# Antibody substitutions against a RelE-family toxin

The target is a RelE-family toxin from a Campylobacterales toxin-antitoxin system. The site spans its N-terminal strand, neighbouring helices and a loop, and its C-terminal end.

Target sequence: MSYEVNVVDEFKKDVKKLFKKYKSIKGDILELIEVLEEDYSVGIHLGNDLYKIRVKNSDVGGKSGGYRVIYYTKLSNNSVYLLTIYSKTQKENIDVKILQPIIDKLNKVVDGEG

Starting antibody Fv: VH: QVQLKQSDAELVKPGASVKISCKASGYDFDLFQMHWVKQKPEQGLDWIGYIPVYLQLPKYNEKFKDKVTLTADKSSSTASMHLNSLTSEDSAVYFCKRRGPKNSYWGQGTTLTVSS VL: DILMTQSHKFMSTSVGDRVSITCKASQDIRDYLAWYQQKPGRSPKVLIYSDNSRATGVPDRFTGSGSGTDFTLTISNVQSEDLTDYFCQQSISKSLTFGVGTKLELK

Modelled complex:
């Protein structure tokens, strides 16, 4: 099963910030995208079509590295949208309510095209 | 309004190369991916591949991987397809398309004629 | 690749008739099936997505049905503008594939 994996502006901003420290981040995101294109459900379901997944950080050795990515699934468009990425050491939990404005903006665009 | 406007028809000689362009408007160009499709009258539609505009990481149908190069330029909101080493088998109408929730958005098509 | 087969390249009908165009997938594609209409010299226009959902502005006389591997586009009360080409497409795989099309002609 194949889904189109897209990224929102907020995700792009997160990547730009992390790239300053972690130069291999785009390669790590590429691996994530290939996984999600085949199976969007591999992450932890957070409700409301949101998922969280752990992504390796190729620039960090050992057990302390890794990113978290929150992504949104849109079945009506067979699409996955990467909403945010953050370093595991910076955050333990994310309040999904802060993502709602991103989801609302995205759905205005996607649904408004219908 | 989402619109995809393709470059004009091309008449080229065998062995040459050509670039077909697709200018997008009415949406955030790098939020979506751009697909390309080949159509010959008697053979129907062939999917060529797509390019995720943000990551610049094109994916190709194996049948076209040595024929086609896909690119995207965010500053001009233009996706492009470069075809090399043209033969008469490359004569077709080529479309760019983008996925939509209840519709697909298609360019108007670019006719390529490869003739000696 | 998933092969999409439309068994009839041509079908003859009359205005006002009911016609059914079939499409068979080489493997289970669930409901990830779309139908396109294409008039000569024009780009394809989606009629049906997700097996049986009409795209915006598509008349009620167009109905999609089926699931898994066997799909049907039914046109009730055929109009003269419907006498054109119809393609199916699967989207379960990122390697999209299309049927070769069925041309609907005046009897």
């Amino acid at each position: 099963m194949s889904y189109e994996v897209n990224v929102v502006d907020e995700f792009k901003k997160d990547v730009k910030k992390l790239f300053k420290k972690y130069k291999s981040i785009k390669g790590d995101i590429l691996e994530l995208i290939e996984v999600l294109e085949e199976d969007y459900s591999v992450g932890i379901h957070l409700g409301n079509d949101l998922y969280k997944i752990r992504v390796k950080n190729s620039d960090v050795g050992g057990k302390s590295g890794g990113y978290r990515v929150i992504y949104y699934t849109k079945l009506s468009n067979n699409s996955v949208y990467l909403l945010t990425i953050y370093s595991k050491t910076q955050k333990e939990n994310i309040d999904v309510k802060i993502l709602q404005p991103i989801i609302d903006k995205l759905n205005k665009v996607v649904d408004g095209e219908g | 309004q989402v619109q995809l406007k393709q470059s004009d028809a091309e008449l080229v000689k065998p062995g040459a190369s050509v670039k077909i362009s697709c200018k997008a408007s009415g949406y955030d160009f790098d939020l979506f991916q751009m697909h390309w499709v080949k159509q010959k009258p008697e053979q129907g539609l062939d999917w060529i591949g797509y390019i995720p505009v943000y990551l610049q990481l094109p994916k190709y149908n194996e049948k076209f991987k040595d024929k086609v190069t896909l690119t995207a330029d965010k500053s001009s909101s233009t996706a492009s397809m470069h075809l090399n080493s043209l033969t008469s088998e490359d004569s077709a109408v080529y479309f760019c398309k983008r996925r939509g929730p209840k519709n697909s958005y298609w360019g108007q098509g670019t006719t390529l004629t490869v003739s000696s | 690749d998933i092969l999409m087969t439309q068994s009839h390249k041509f079908m003859s009908t009359s205005v006002g008739d009911r016609v059914s165009i079939t499409c068979k997938a080489s493997q289970d594609i669930r409901d990830y099936l779309a139908w396109y209409q294409q008039k000569p010299g024009r780009s394809p226009k989606v009629l049906i997505y997700s097996d049986n959902s009409r795209a915006t502005g598509v008349p009620d006389r167009f109905t999609g049905s089926g699931s898994g591997t066997d799909f049907t586009l039914t046109i009730s009360n055929v109009q003269s503008e419907d006498l054109t080409d119809y393609f199916c497409q699967q989207s379960i795989s990122k390697s999209l594939t299309f049927g070769v099309g069925t041309k609907l002609e005046l009897k």

All structures here, and every gain, loss or unchanged result, are computed rather than measured. Numbering is sequential along each chain. Each mutant is made from and compared with the template, the best design so far.

## The strand and adjoining helices

The first mutant combines heavy-chain Y50L+R99Y with light-chain R30S. Tyr50 hydrogen-bonds to target Glu37, and Arg30 grazes target Met1. Arg99 forms a salt bridge with target Glu4 and hydrogen-bonds to the target backbone at Asn77 and Asn78. The mutant is a far poorer predicted binder. It cannot be placed reliably on the target, so loss of these polar contacts is only a possible cause.

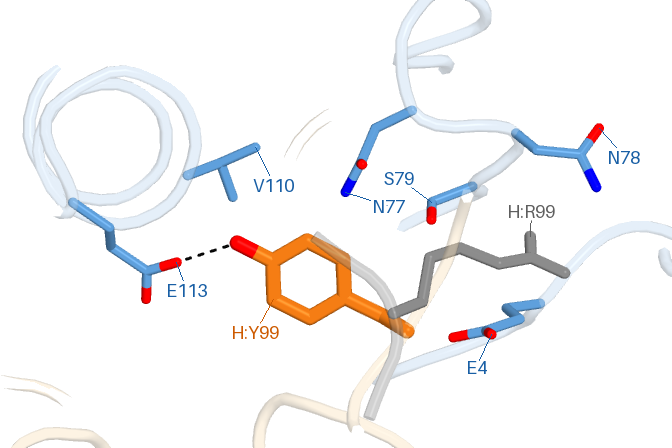
Heavy-chain R99Y near target Glu4, Asn77 and Asn78, with the old side chain gray, the new one orange and target residues blue. Dashes in these pictures mark polar contacts in a single prediction; some don't hold up in repeat predictions, and the text doesn't count them.

Heavy-chain L31M replaces a leucine lying against target Val8, Tyr81 and Leu106. This is a far better predicted binder and becomes the template. Met31 keeps the Tyr81 contact and forms a backbone-to-backbone hydrogen bond with target Val7. Nearby, heavy-chain Phe32 meets target Asn6 and heavy-chain Gln33 bonds to target Glu37, although the salt bridge to target Glu4 is lost. The flexible, unbranched methionine may let the loop settle against the strand.

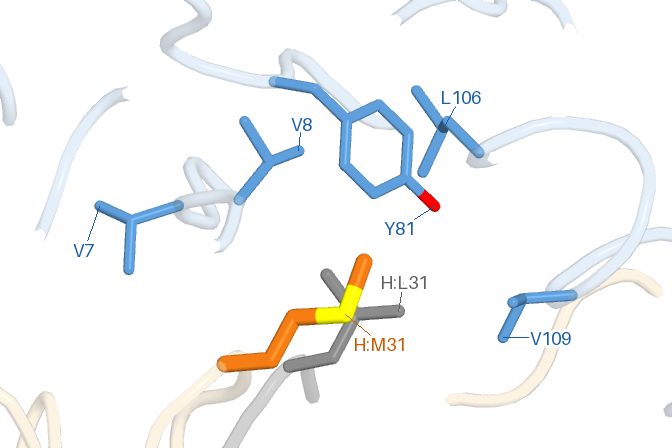
Heavy-chain L31M beside target Val7, Val8, Tyr81 and Leu106.

Heavy-chain L55F comes with light-chain I92Y. Leu55 rests on target Lys26, Ile29 and Leu30, while Ile92 brushes target Met1 and Ser2. Predicted binding is about the same, and the template stays. Phe55 contacts target Val7, Ile29, Leu30 and Ile33, while Tyr92 covers target Met1 and pairs with the Ser2 backbone. Losses at heavy-chain Phe32, Gln33 and Tyr54 may offset these gains.

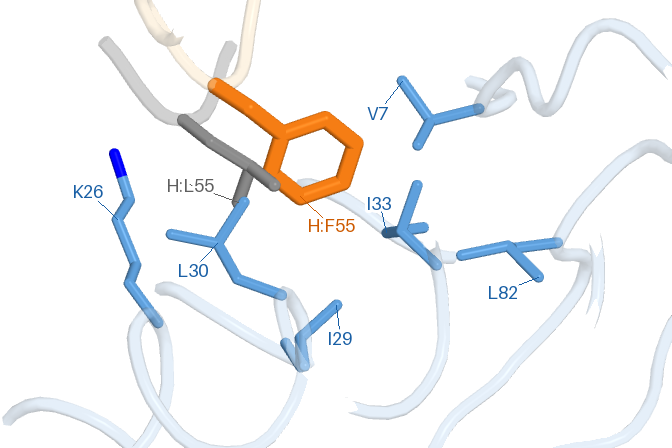
Heavy-chain L55F among target Val7, Ile29, Leu30 and Ile33.

Heavy-chain Y54F+R99N alters an arginine lying against target Glu4 and a tyrosine that touches target Val7, Lys12, Val15 and Lys26 and bonds to the Lys12 backbone. The result is a better predicted binder, and both substitutions are carried forward. Phe54 keeps the packing without the hydroxyl, and Asn99 hydrogen-bonds to target Glu4. The ring and a short polar amide seem sufficient, though neither substitution is tested alone.

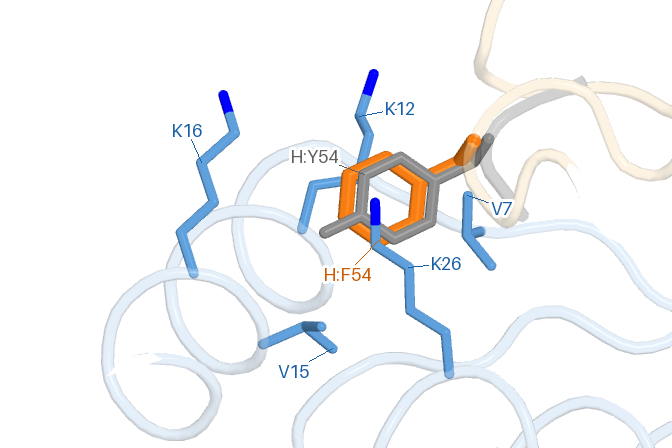
Heavy-chain Y54F among target Val7, Lys12, Val15 and Lys26.

In heavy-chain D30E+V53P, the original aspartate forms a salt bridge with target Lys12, and the valine has no lasting contact. The mutant is a comparable predicted binder and is not kept. Glu30 only skims target Val7 and Lys12, and Pro53 stays clear, suggesting that this salt bridge is dispensable.

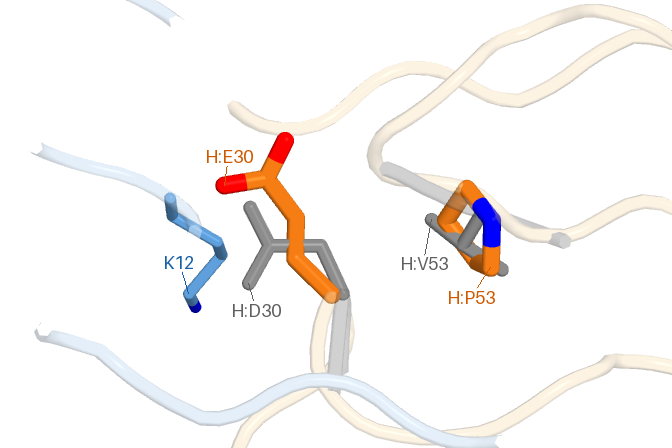
Heavy-chain D30E+V53P with target Lys12.

Heavy-chain M31V+P52V+N103Y changes the methionine at target Val7 and Tyr81, a proline against target Ile33, and an asparagine with no steady partner. It gives a poorer predicted binder. Val31 keeps the backbone bond but loses target Tyr81, Val52 still meets target Ile33, and Tyr103 reaches target Gly114. Heavy-chain Phe54 also parts from target Lys26. Shorter reach at position 31 or an altered loop without proline could be responsible.

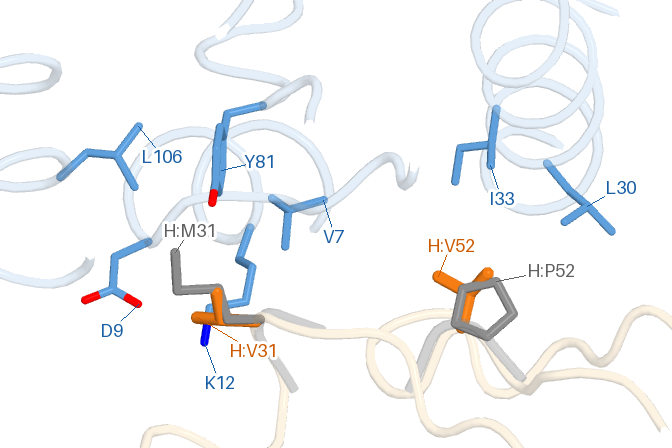
Heavy-chain M31V+P52V near target Val7, Ile33 and Tyr81.

## The target's termini and the Asn77 loop

Heavy-chain D28G+P101T is paired with light-chain S91W. Asp28 forms a salt bridge with target Lys12 close to target Asp9, Pro101 lies against target Asn77 and Glu113, and Ser91 shares a backbone hydrogen bond with target Ser2. A poorer predicted binder results. Trp91 preserves that bond, but Gly28 loses contact and Thr101 only grazes target Glu4 and Asn78. The lost charge pairing and packing are plausible causes.

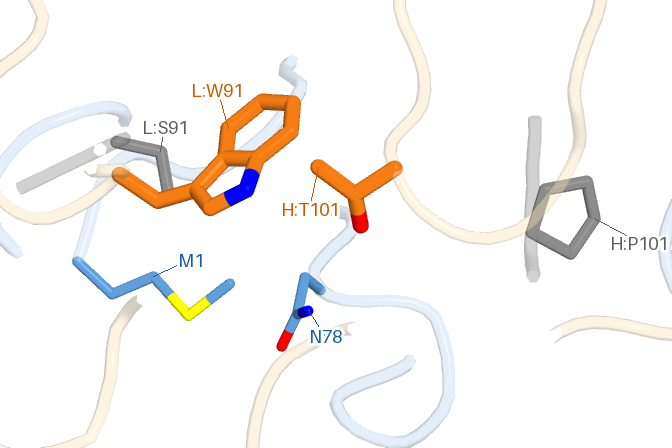
Heavy-chain P101T and light-chain S91W near target Met1 and Asn78, with the old binder overlaid on the new pose.

Heavy-chain L55Y+Y105D accompanies light-chain S91L. In the template, Leu55 rests on target Lys26, Ile29 and Leu30, Tyr105 brushes target Glu113, and Ser91 bonds to target Ser2. This mutant is a far poorer predicted binder. The antibody shifts: Tyr55 meets target Ile29, Leu30 and Ile33, Asp105 is out of contact, and the Leu91 backbone bonds to target Asn78. A hydroxyl on a hydrophobic patch, or an acid near the acidic C-terminal end, may contribute.

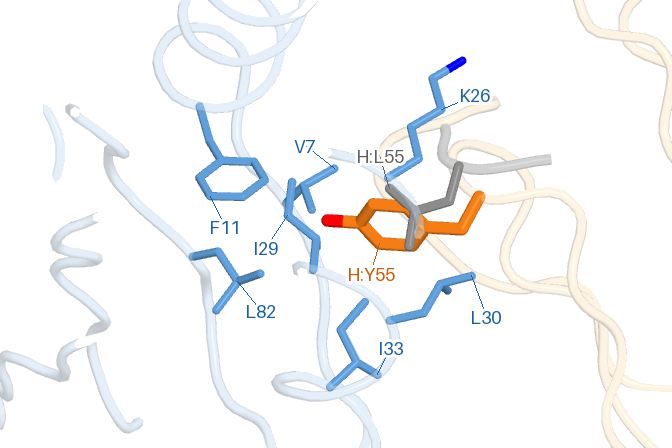
Heavy-chain L55Y among target Lys26, Ile29, Leu30 and Ile33.

Heavy-chain G100L adds a side chain where glycine makes no steady contact. Predicted binding hardly changes, so the template keeps glycine. Leu100 only skims target residues including Glu4, Asn77 and Tyr81, probably burying too little surface to help.

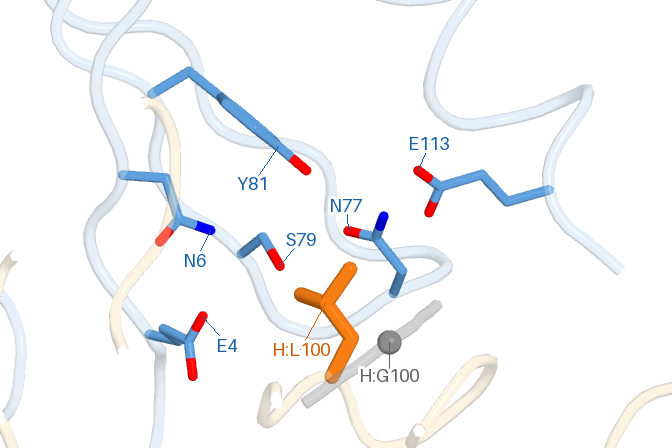
Heavy-chain G100L near target Glu4, Asn77, Tyr81 and Glu113.

Light-chain Y32F+I92Y+L96F replaces a tyrosine against target Met1, an isoleucine grazing target Ser2, and a leucine with no stable contact. The mutant is a better predicted binder and takes over as template. Phe32 contacts target Met1 and Tyr3, Tyr92 covers Met1 and pairs with the target backbone at Ser2, and Phe96 brushes that serine. Light-chain Arg30 also closes on target Met1. Enclosing this hydrophobic side chain likely helps, but the credit belongs to the set.

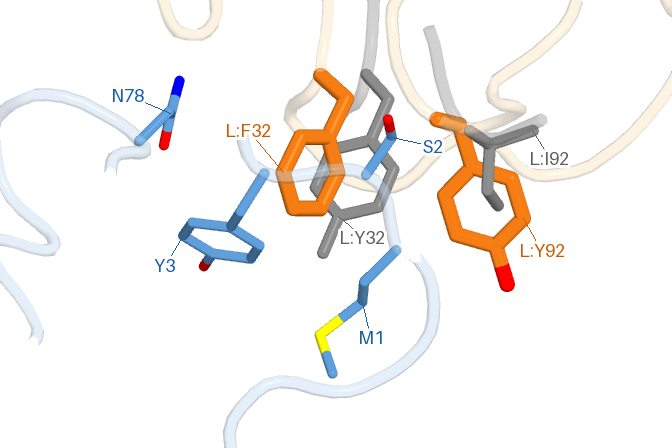
Light-chain Y32F+I92Y around target Met1, Ser2 and Tyr3.

Heavy-chain R98P joins light-chain S93H+F96N. Arg98 forms a salt bridge with target Glu113, while the other two lightly touch target Ser2. The combination is a far poorer predicted binder. Pro98 and Asn96 have no steady contact, His93 still grazes target Ser2, and target Glu4 loses its hydrogen bonds to heavy-chain His35 and Asn99. Besides removing a charge, proline may distort the base of the loop.

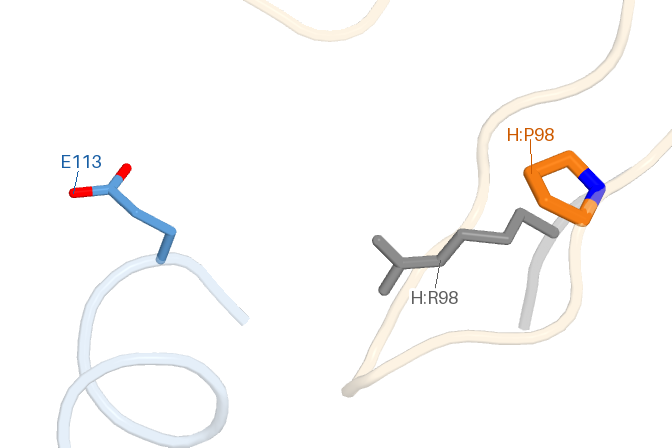
Heavy-chain R98P with target Glu113.

## The rim and the helical patch

Heavy-chain D28S+Y105Q comes with light-chain R30L. Asp28 pairs with target Lys12, Tyr105 bonds to the backbone of target Glu113, and Arg30 leans on target Met1. This is a poorer predicted binder. Ser28 only skims target Asp9 and Lys12, and the other two lose contact, suggesting that these peripheral interactions matter collectively.

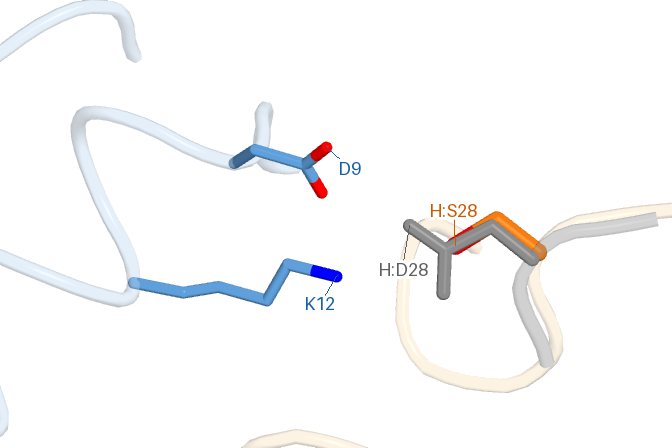
Heavy-chain D28S beside target Asp9 and Lys12.

Heavy-chain L55F+L57S+S104Q changes two leucines on the helix around target Lys26 and Leu30, plus a serine with no steady partner. The mutant is neither a better nor a poorer predicted binder and is set aside. Phe55 extends to target Phe11 and Ile33, Ser57 retains only target Leu30, and Gln104 stays clear. Hydrogen bonds lost from heavy-chain Gln33 may cancel the broader packing.

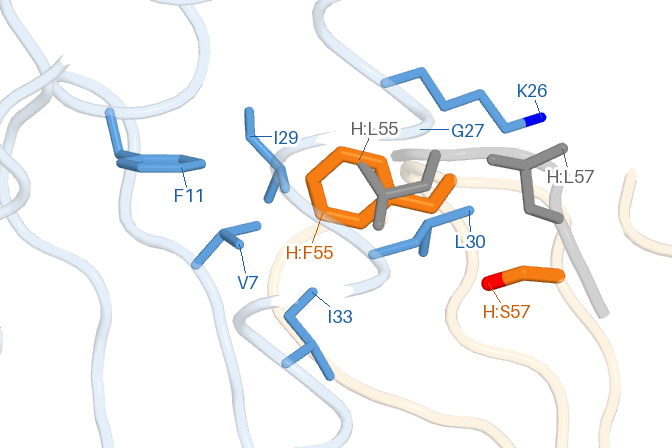
Heavy-chain L55F+L57S near target Phe11, Lys26, Leu30 and Ile33.

Heavy-chain G100L+P101A alters the noncontacting glycine and a proline now against target Asn77 and Val110. Predicted binding stays level, and the template is unchanged. Both new residues meet target Asn77, while the Val110 contact disappears, apparently an even trade.

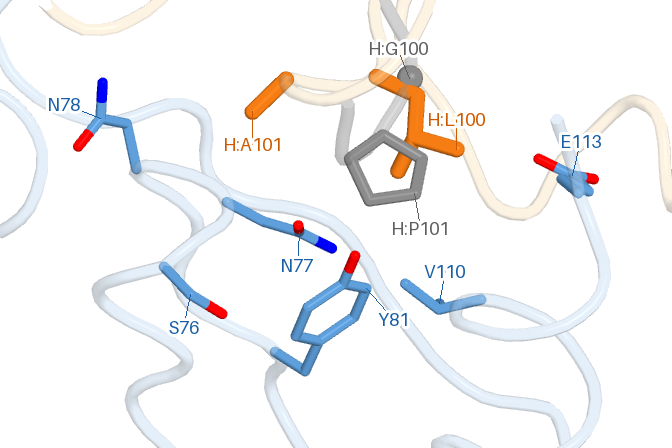
Heavy-chain G100L+P101A near target Asn77 and Val110.

Heavy-chain D30E, on its own, lengthens the acid paired with target Lys12. It yields a similar predicted binder and is not adopted. Glu30 again only grazes target Val7 and Lys12, supporting the inference that this salt bridge adds little.

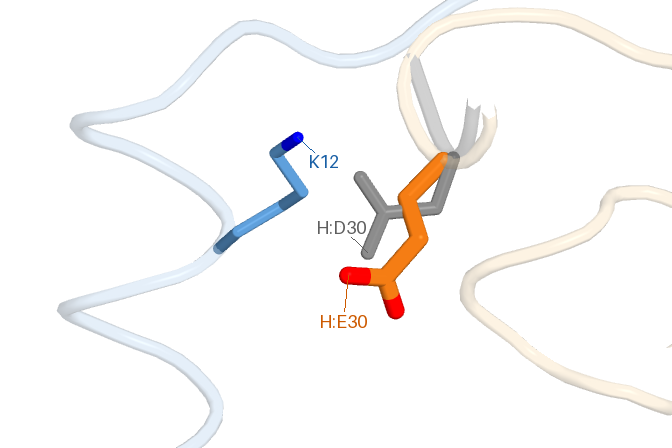
Heavy-chain D30E beside target Lys12.

Light-chain S91D+F96I replaces two residues that lightly touch target Ser2. The mutant is about as good a predicted binder as the template, which stands. Asp91 makes backbone hydrogen bonds with target Met1 and Ser2, and Ile96 meets that methionine. Light-chain Arg30, Phe32 and Tyr92 lose their packing against it, so one arrangement seems to replace another.

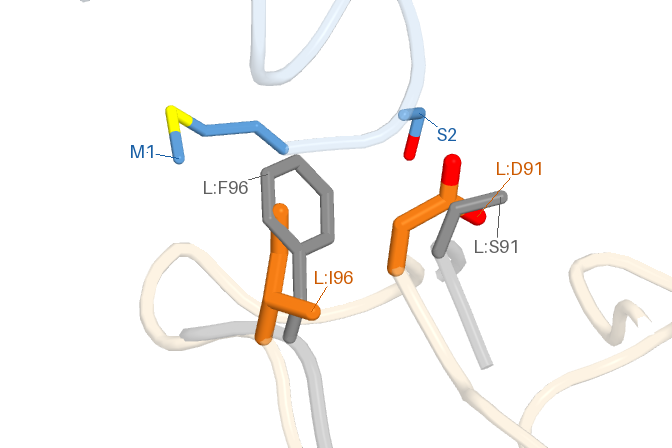
Light-chain S91D+F96I beside target Met1 and Ser2.

## The whole interface

The best design carries heavy-chain L31M+Y54F+R99N and light-chain Y32F+I92Y+L96F. It is a far better predicted binder than the start, with a confidently modelled interface.

Final sequence: VH: QVQLKQSDAELVKPGASVKISCKASGYDFDMFQMHWVKQKPEQGLDWIGYIPVFLQLPKYNEKFKDKVTLTADKSSSTASMHLNSLTSEDSAVYFCKRNGPKNSYWGQGTTLTVSS VL: DILMTQSHKFMSTSVGDRVSITCKASQDIRDFLAWYQQKPGRSPKVLIYSDNSRATGVPDRFTGSGSGTDFTLTISNVQSEDLTDYFCQQSYSKSFTFGVGTKLELK

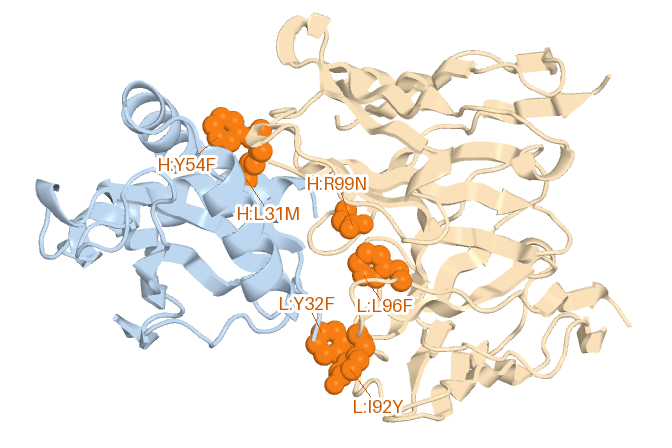
The final complex, with the target pale blue, the binder pale orange and side chains that differ from the start as orange spheres.

Along the target's strand, the predictions favor methionine at heavy-chain 31, the only improvement isolated to one substitution, and polar partners for target Glu4, such as heavy-chain His35 and Asn99. At the helices, they favor hydrophobic side chains: phenylalanine at heavy-chain 54, with leucine or phenylalanine at 55. Aromatic light-chain residues at 32 and 92 suit target Met1, while heavy-chain Asp28 and Arg98 complement target Lys12 and Glu113.

The predictions disfavor combinations that strip the rim contacts of heavy-chain Asp28 and Tyr105, or that introduce heavy-chain Val31, Tyr55, Pro98 or Tyr99, though none of these changes is tested alone. Extra length at heavy-chain 30 or bulk at 100 brings no predicted gain.